# Reading substitutions in a nanobody against an EthD family reductase

The target was an EthD family reductase from a Planctomycetota bacterium: MFRLTAVYPAADGAKFDWDYYTTKHFDLVREACGPHGLVAAGAVQCVPGPDGSSPPYVAVANIDFESAEKFAAAFPVAAPILMGDIPNFTTIQPIITVGPVHS

The starting nanobody, numbered sequentially rather than by an antibody scheme, was: QVQLVETGGGLVQAGGSLRLSCAASGNIDDFEWVGWFRQAPGKQRELVAAILKSGKLIYADSVKGRFTISRDNTKGSVYLQMNSLKPEDTAVYYCAALAALSPYGFQFYWGRGTQVTVSS

This is the structural model for those sequences.
């Protein structure tokens, strides 16, 4: 299994529209990646720590593909669509990393 | 750090042409893709055109046959030739790029945008 992770660092005054993100943005994820062996797509809404401290990230998303080959087929076409949609739900610029999943 | 600066926007009559330019501060060959988005007032930002690292070109259906994306790697520039412009093409146009930071990390960059206004 091959995973793309998008991390949205916390920033003062940043907006994050969870309704848009969990509906419209993830609909685009499934639409663009579904033909290319998409296994799962989801996000963690990061919460304050037990001491009430603010989390370092607002959100962490994982998009899983069957294989590295499936990801490589999807990424060139999906990336402009999905990353171009980001300003529609957040001012935060995500950090994006990819790799095989070890378990 | 990548910086993208758009130029070439302005006012043009319907049926006219404009050429947008995007200057990139970095090795344009290292971009996984580079392209143009637009956002009209009250609308969502949308992809207009992109060039993938492979050389493959992507266009939104609404601009196919009218717009041409190209790049000049020696100048580090990306261009959008916009022909047969319509009032519906009125928007702020943004240059954008996805750069590899490492074999496993990527960063998406936006320009500040340039206004295109198409009058009837």
């Amino acid at each position: 299994m091959f995973r793309l992770t998008a991390v949205y660092p916390a920033a003062d005054g940043a907006k994050f529209d969870w309704d848009y993100y969990t509906t419209k943005h993830f609909d685009l994820v499934r639409e663009a990646c579904g033909p290319h062996g998409l296994v799962a797509a989801g996000a963690v809404q990061c919460v304050p720590g037990p001491d009430g401290s603010s989390p370092p990230y607002v959100a962490v998303a994982n998009i899983d593909f069957e294989s590295a080959e499936k990801f490589a087929a999807a990424f060139p076409v999906a990336a402009p669509i999905l990353m171009g949609d980001i300003p529609n739900f957040t001012t935060i610029q995500p950090i994006i990393t990819v790799g095989p999943v070890h378990s | 750090q990548v910086q993208l600066v758009e130029t070439g926007g302005g006012l043009v009559q319907a049926g006219g042409s404009l050429r947008l330019s995007c200057a990139a501060s970095g090795n344009i060959d290292d971009f996984e893709w580079v392209g143009w988005f637009r956002q009209a007032p009250g609308k969502q930002r949308e992809l207009v055109a992109a060039i993938l690292k492979s050389g493959k070109l992507i266009y939104a259906d609404s601009v196919k046959g009218r717009f041409t994306i190209s790049r000049d790697n020696t100048k580090g520039s990306v261009y959008l030739q916009m022909n047969s412009l319509k009032p519906e093409d009125t928007a702020v146009y943004y240059c954008a790029a996805l750069a590899a930071l490492s074999p496993y990390g990527f960063q998406f960059y936006w320009g500040r945008g340039t206004q295109v206004t198409v009058s009837s």

All structures and effects on binding described here were computed, not measured.

## CDR3 along the target's strand and loop

The first variant carried F106Y in CDR3. The binder's Phe106 had rested against target Phe75, Ile96 and Val98, sharing a backbone hydrogen bond with Ile96. With F106Y, predicted affinity rose, and the variant became the reference, the design on which further substitutions were built and judged. Tyrosine kept all these contacts, while binder Gln44 lost touch with target Tyr20. The ring still suited this hydrophobic patch, but the contacts did not explain the hydroxyl's benefit.

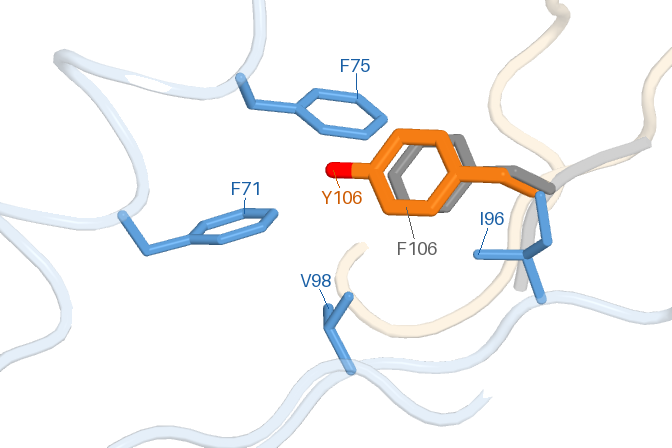
F106Y beside target Phe71, Phe75, Ile96 and Val98, with the old side chain gray, the new one orange and target residues blue. Only one of the repeated predictions is pictured each time, with dashes for its possible hydrogen bonds; a bond that most other predictions lack is treated as absent in the text.

L98F, P103V and Y104W came together. The binder's Leu98 had touched target Phe75 and Met83, while its Pro103 grazed target Val98, which binder Tyr104 held through packing and a backbone hydrogen bond. Predicted binding went down, and the reference stood. No reliable complex emerged. Larger rings may have crowded the interface, or losing proline may have loosened the loop.

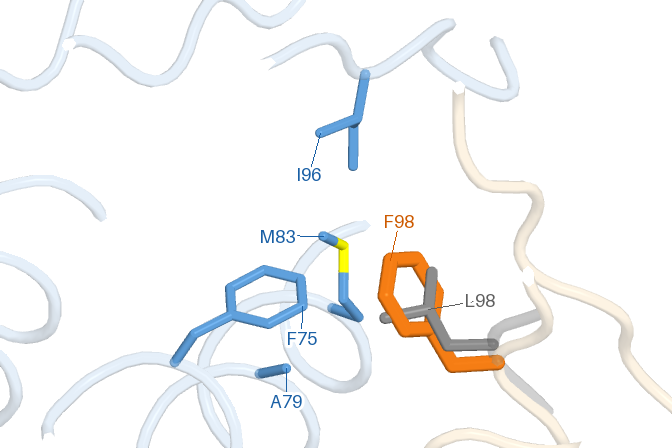
L98F with target Phe75, Ala79, Met83 and Ile96.

F108Y added a hydroxyl to the binder's Phe108, which had leaned on target Met83. The computed verdict was neutral, and the substitution was not kept. Tyrosine also reached target Ile86, Gln93 and Pro94. Elsewhere, binder Gln44 gained a hydrogen bond to target Asn88, but binder Tyr104 lost its bond to target Val98, so gains and losses may have cancelled.

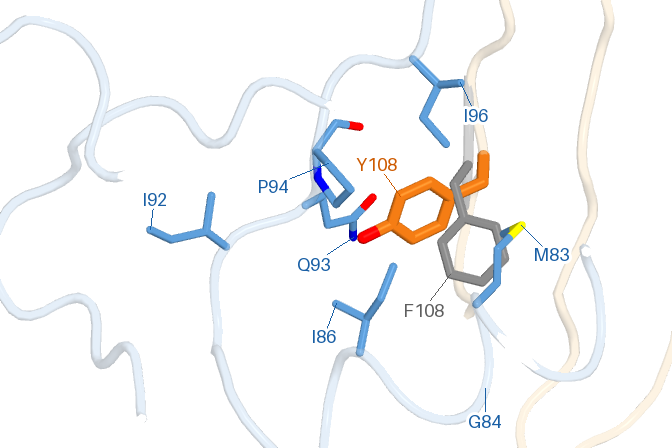
F108Y among target Met83, Gly84, Ile86, Gln93 and Pro94.

## The CDRs between helix and strand

The next variant combined W33F in CDR1 with Y104G and Q107R in CDR3. The binder's Trp33 had covered target Ala79 and Pro80, its Tyr104 had packed and hydrogen-bonded with target Val98, and its Gln107 had no stable partner. The variant was predicted to be beneficial and became the reference. Phe33 covered the same helical residues, suggesting that a smaller ring sufficed. Gly104 only brushed target Ile96 and Thr97, as Arg107 did target Gln93. Glycine may have let the loop relax, though no substitution could be credited alone.

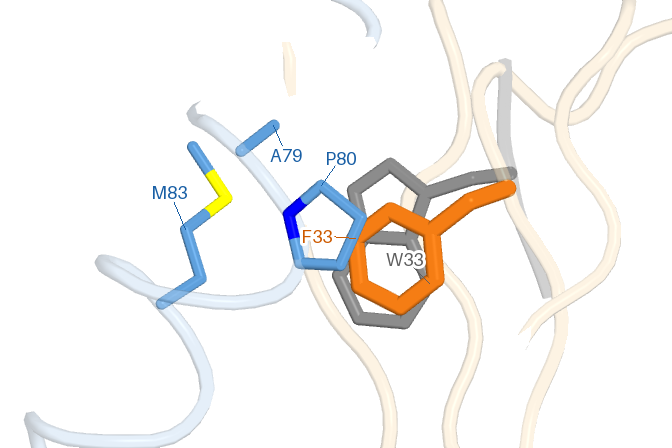
W33F beside target Ala79, Pro80 and Met83.

L98W and G104S changed the binder's Leu98, then lying against target Phe75, and its Gly104, at the fringe of target Ile96 and Thr97. With this pair, modelled affinity fell sharply, and both were discarded. Trp98 reached target Phe75, Met83 and Ile96, but binder Tyr106 lost its contact with Phe75, and Ser104 found no lasting partner. The bulky indole may have gained its contacts at a useful neighbor's expense, or serine may have restricted the loop.

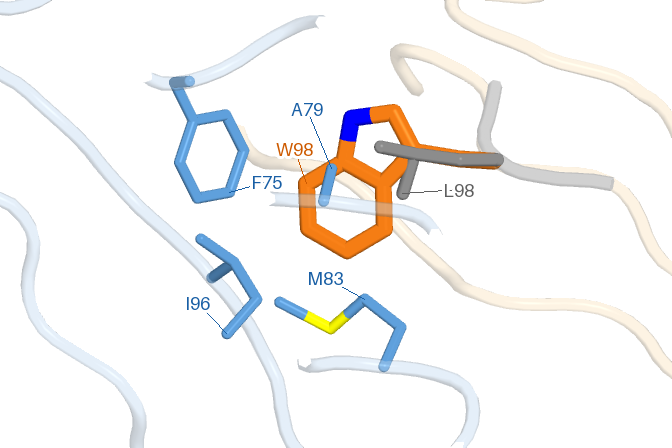
L98W with target Phe75, Ala79, Met83 and Ile96.

F108K replaced a binder ring that now lay against target Met83, Ile86, Gln93 and Pro94. Predicted binding went far down, so phenylalanine stayed. The variant could not be placed on the target with confidence. Lysine probably brought a charge into a largely nonpolar site, where no acidic partner would repay the cost of shedding water.

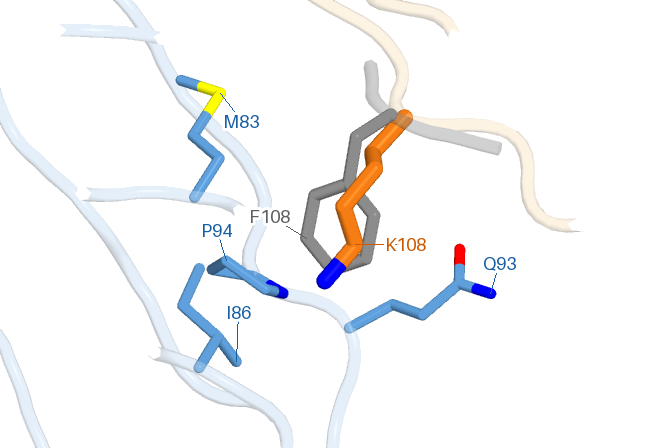
F108K laid onto the earlier design's pose, near target Met83, Ile86, Gln93 and Pro94.

L52F in CDR2 was paired with F108Y. The binder's Leu52 had touched target Pro76, and its Phe108 had met target Met83, Ile86, Gln93 and Pro94. The prediction came out neutral, leaving the reference unchanged. Phe52 added target Pro80, Tyr108 added a backbone hydrogen bond to target Gln93, and binder Phe37 reached target Met83. Extra contacts alone did not amount to stronger predicted binding.

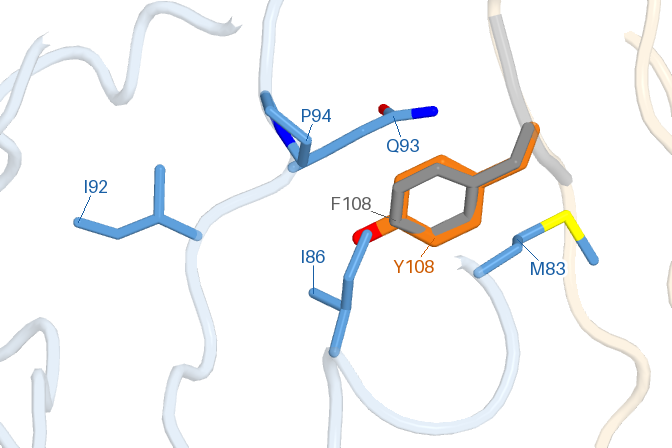
F108Y with target Met83, Ile86, Ile92, Gln93 and Pro94.

E32N, L52V and G104S spanned all three CDRs. The binder's Glu32 had skimmed target Phe75, its Leu52 had rested on target Pro76, and its Gly104 had grazed target Ile96 and Thr97. The variant was computed to be strongly detrimental and was dropped. Without a dependable model of the complex, the cause remained unclear. G104S had now appeared in two large losses, hinting that glycine's backbone freedom mattered, although other substitutions accompanied it both times.

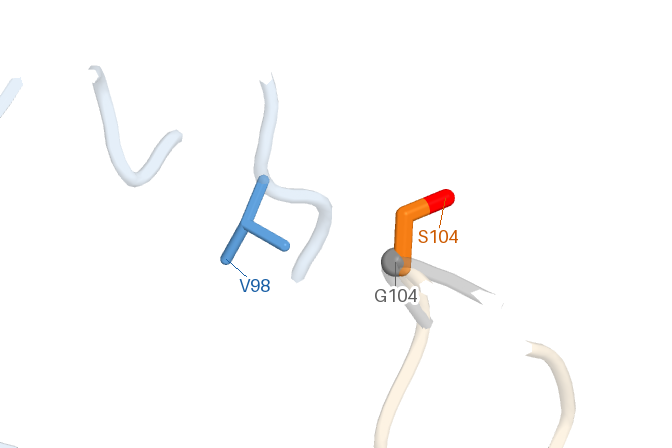
G104S near target Val98.

## The strand edge and the helical prolines

G105V gave a side chain to the binder's Gly105, which had made only glancing contact with target Ile96. With G105V, expected affinity rose, and this variant became the reference. Val105 settled against target Thr97. Valine branches close to the backbone and favors extended conformations, so it plausibly steadied CDR3 alongside the target strand while adding packing.

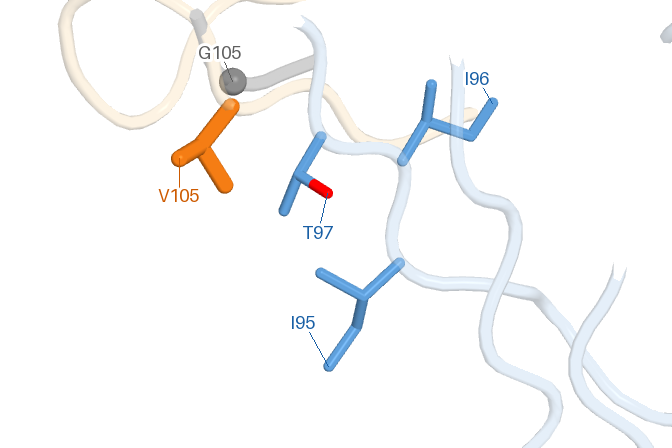
G105V alongside target Ile95, Ile96 and Thr97.

A50M and Y106T followed. The binder's Ala50 had just reached target Pro80, while its Tyr106 had covered target Phe75, Ile96 and Val98 and paired with the Ile96 backbone. Computed binding went down steeply, and neither substitution was retained. No trustworthy arrangement was found. Threonine was probably too short to replace the ring, and methionine may have crowded the helix.

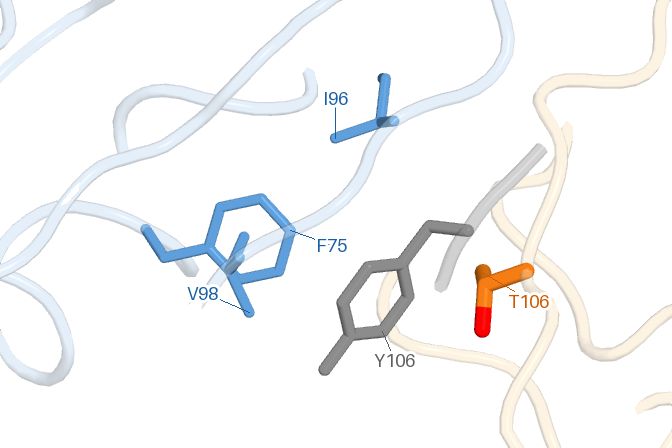
Y106T laid onto the earlier design's pose, with target Phe75, Ile96 and Val98.

L52W, I58L and G104L were tried together. The binder's Leu52 had contacted target Pro76, its Ile58 had brushed target Pro80, and its Gly104 now shared a backbone hydrogen bond with target Val98. The predicted verdict was a loss, so the reference held. Trp52 spread over target Phe75, Pro76, Ala79 and Pro80 and hydrogen-bonded to the Pro76 backbone, while Leu58 only skirted the helix. Leu104 kept the backbone bond and added packing against target Val98. These richer contacts did not explain the loss, though giving up glycine at 104 was again a possible cost.

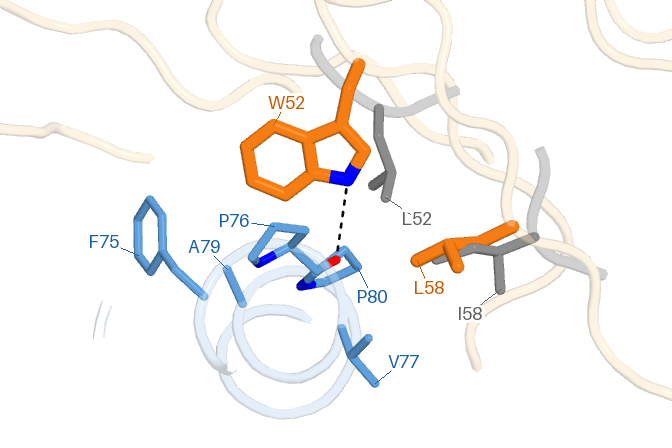
L52W and I58L with target Phe75, Pro76, Val77, Ala79 and Pro80.

## CDR3 around target Met83 and Pro94

V34I and F108P altered the binder's Val34, which had no consistent target contact, and its Phe108, which in this reference lay against target Met83 alone. The variant was predicted to be highly beneficial and became the reference. Pro108 fitted against target Met83, Gln93 and Pro94. Binder Glu32 also gained packing with target Phe75, as did binder Leu98 with target Met83. Proline restricts its own backbone and may have fixed CDR3 in a favorable shape. Ile34 stayed off the target, but could have contributed from within the nanobody.

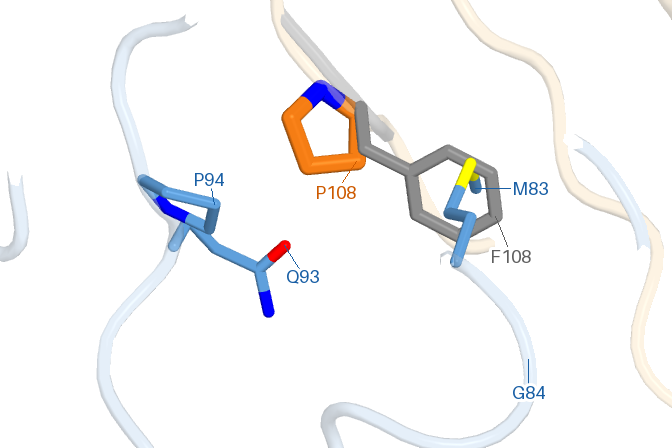
F108P beside target Met83, Gly84, Gln93 and Pro94.

F33W, Y106L and P108W changed three contact sites at once. The binder's Phe33 had covered target Ala79, Pro80 and Met83; its Tyr106, target Phe75, Ile96 and Val98; and its Pro108, target Met83, Gln93 and Pro94. With these substitutions, predicted affinity fell a long way, and the reference remained. No convincing complex was modelled. Since Trp33 had been accommodated earlier, removing the ring at 106 or the proline at 108 seemed the likelier cause.

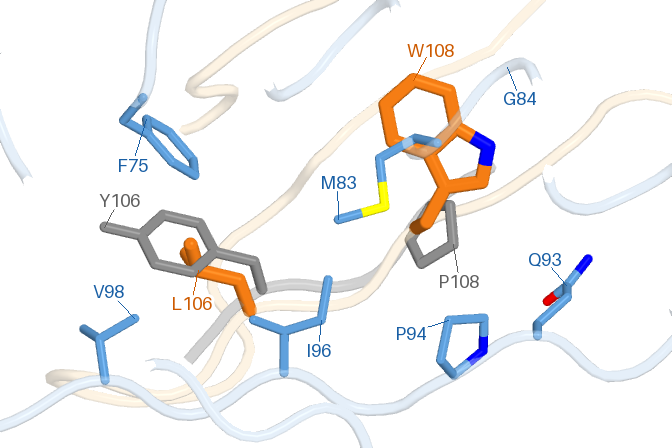
Y106L and P108W with target Phe75, Met83, Gln93, Pro94, Ile96 and Val98.

P108Y and Y109H replaced the binder's Pro108, seated on target Met83, Gln93 and Pro94, and its Tyr109, which lightly touched Met83. Modelled binding went down heavily, and the pair was set aside. Tyr108 met target Met83, Ile86 and Pro94, while His109 had no regular partner. The packing that binder Glu32 and Leu98 had gained alongside proline disappeared, supporting the idea that proline helped seat other parts of the interface.

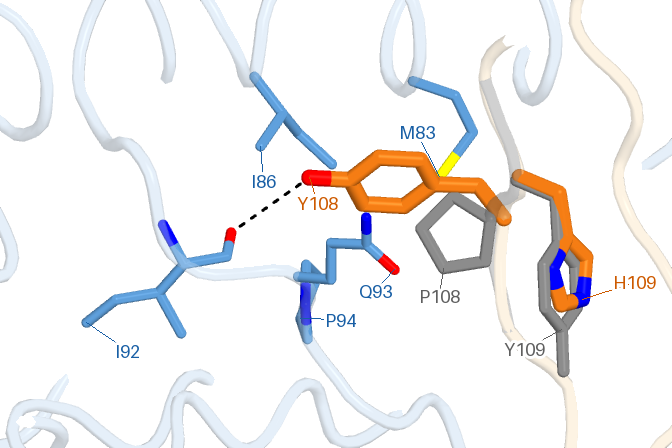
P108Y and Y109H near target Met83, Ile86, Ile92, Gln93 and Pro94.

## The rim and center of the interface

S102A removed the hydroxyl from the binder's Ser102, a CDR3 residue without a persistent target contact. The computed verdict was neutral, and serine was retained. Alanine did not engage the target either, which probably explained why exchanging these small side chains mattered so little.

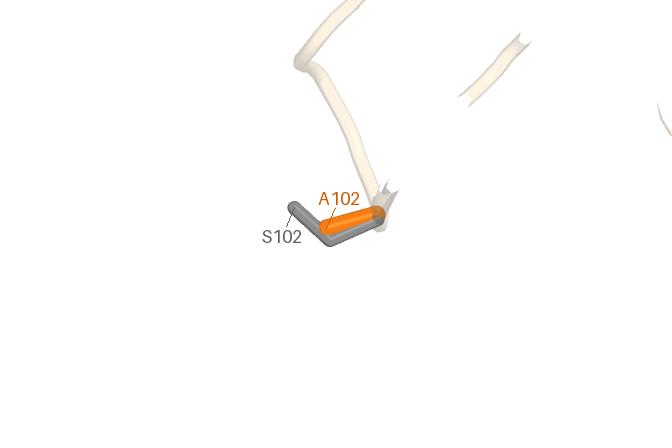
S102A, with no target residue close enough to be drawn.

F33T, Y106N and R107Y came next. The binder's Phe33 had lain over target Ala79, Pro80 and Met83, its Tyr106 had bridged target Phe75 and the strand, and its Arg107 had grazed target Gln93 and Pro94. The variant was predicted to be severely detrimental and was not carried forward. Its position on the target was uncertain. Swapping two aromatic rings for small polar groups likely stripped away hydrophobic packing that a new ring at 107 could not restore.

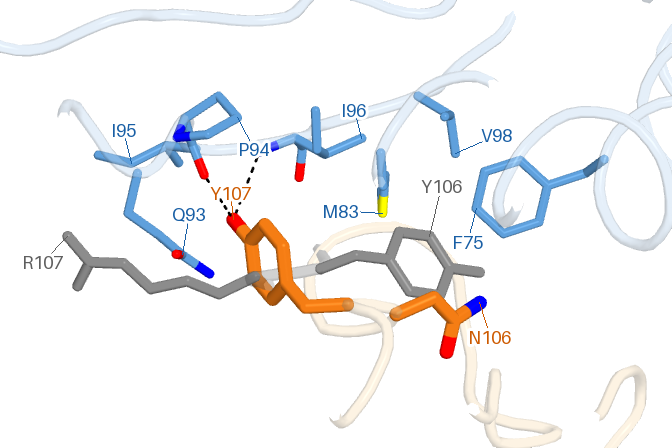
Y106N and R107Y with target Phe75, Met83, Gln93, Pro94, Ile95, Ile96 and Val98.

D30A, I58Q and A99V changed the binder's Asp30, Ile58 and Ala99, none of which consistently touched the target in the reference. With these substitutions, predicted affinity rose, and all three were kept. Gln58 hydrogen-bonded to the backbone of target Val77 and lay against target Pro80. Binder Leu52 also reached Pro80, and binder Arg107 met target Ile95. Glutamine's amide offered a bond that isoleucine could not make, a plausible source of the gain, although Ala30 and Val99 could have helped without contacting the target.

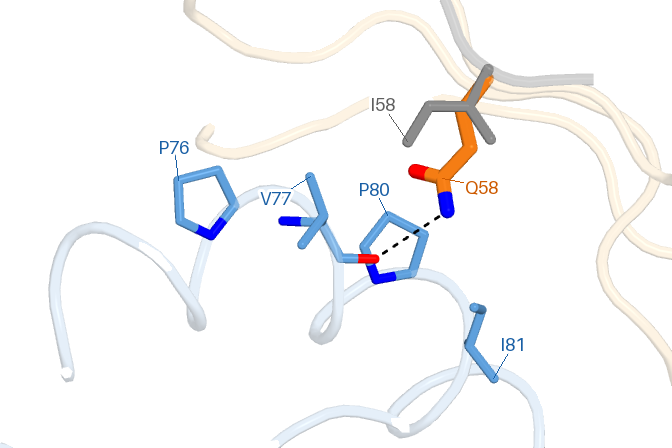
I58Q beside target Pro76, Val77, Pro80 and Ile81.

## The whole interface

This last variant was the best overall, with far better predicted binding than the starting nanobody. It carried D30A, W33F, V34I, I58Q, A99V, Y104G, G105V, F106Y, Q107R and F108P.

Its sequence was: QVQLVETGGGLVQAGGSLRLSCAASGNIDAFEFIGWFRQAPGKQRELVAAILKSGKLQYADSVKGRFTISRDNTKGSVYLQMNSLKPEDTAVYYCAALVALSPGVYRPYWGRGTQVTVSS

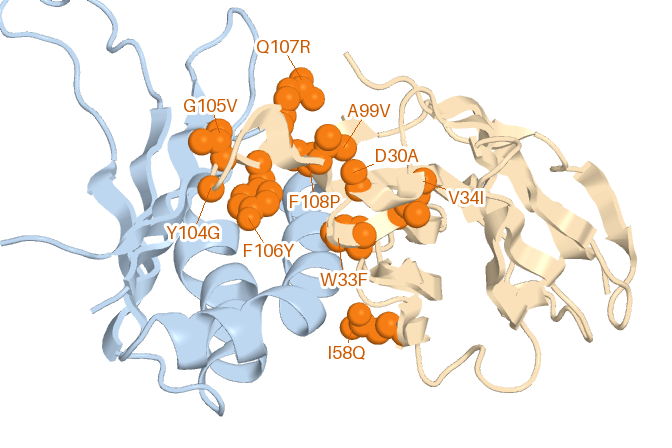
The final complex, with the target pale blue, the binder pale orange and side chains that differ from the start as orange spheres.

The predictions favored a binder whose CDR3 paired with the target strand, making backbone hydrogen bonds from positions 104 and 106 to target Val98 and Ile96. Single substitutions supported tyrosine at 106, against the hydrophobic patch around target Phe75, and valine at 105, against target Thr97. Combined substitutions pointed, less directly, to glycine at 104 and proline at 108.

On the target's helical surface, the favored design placed binder Phe33, Leu52 and Leu98 over the nonpolar stretch from target Phe75 to Met83, with binder Gln58 supplying a hydrogen bond. Its framework residues Phe37, Gln44, Arg45, Leu47 and Trp110 extended the interface across target Pro80, Gly84, Pro87 and Asn88, but were never varied.

The predictions argued against lysine at binder position 108. They also disfavored every combination that removed the ring at 106, replaced Gly104 or Pro108, or enlarged Leu98 to an aromatic residue, and neither variant with a ring at 52 improved. Overall, they favored moderately sized hydrophobic side chains on the helix and a CDR3 shaped to follow the strand over simply adding bulk.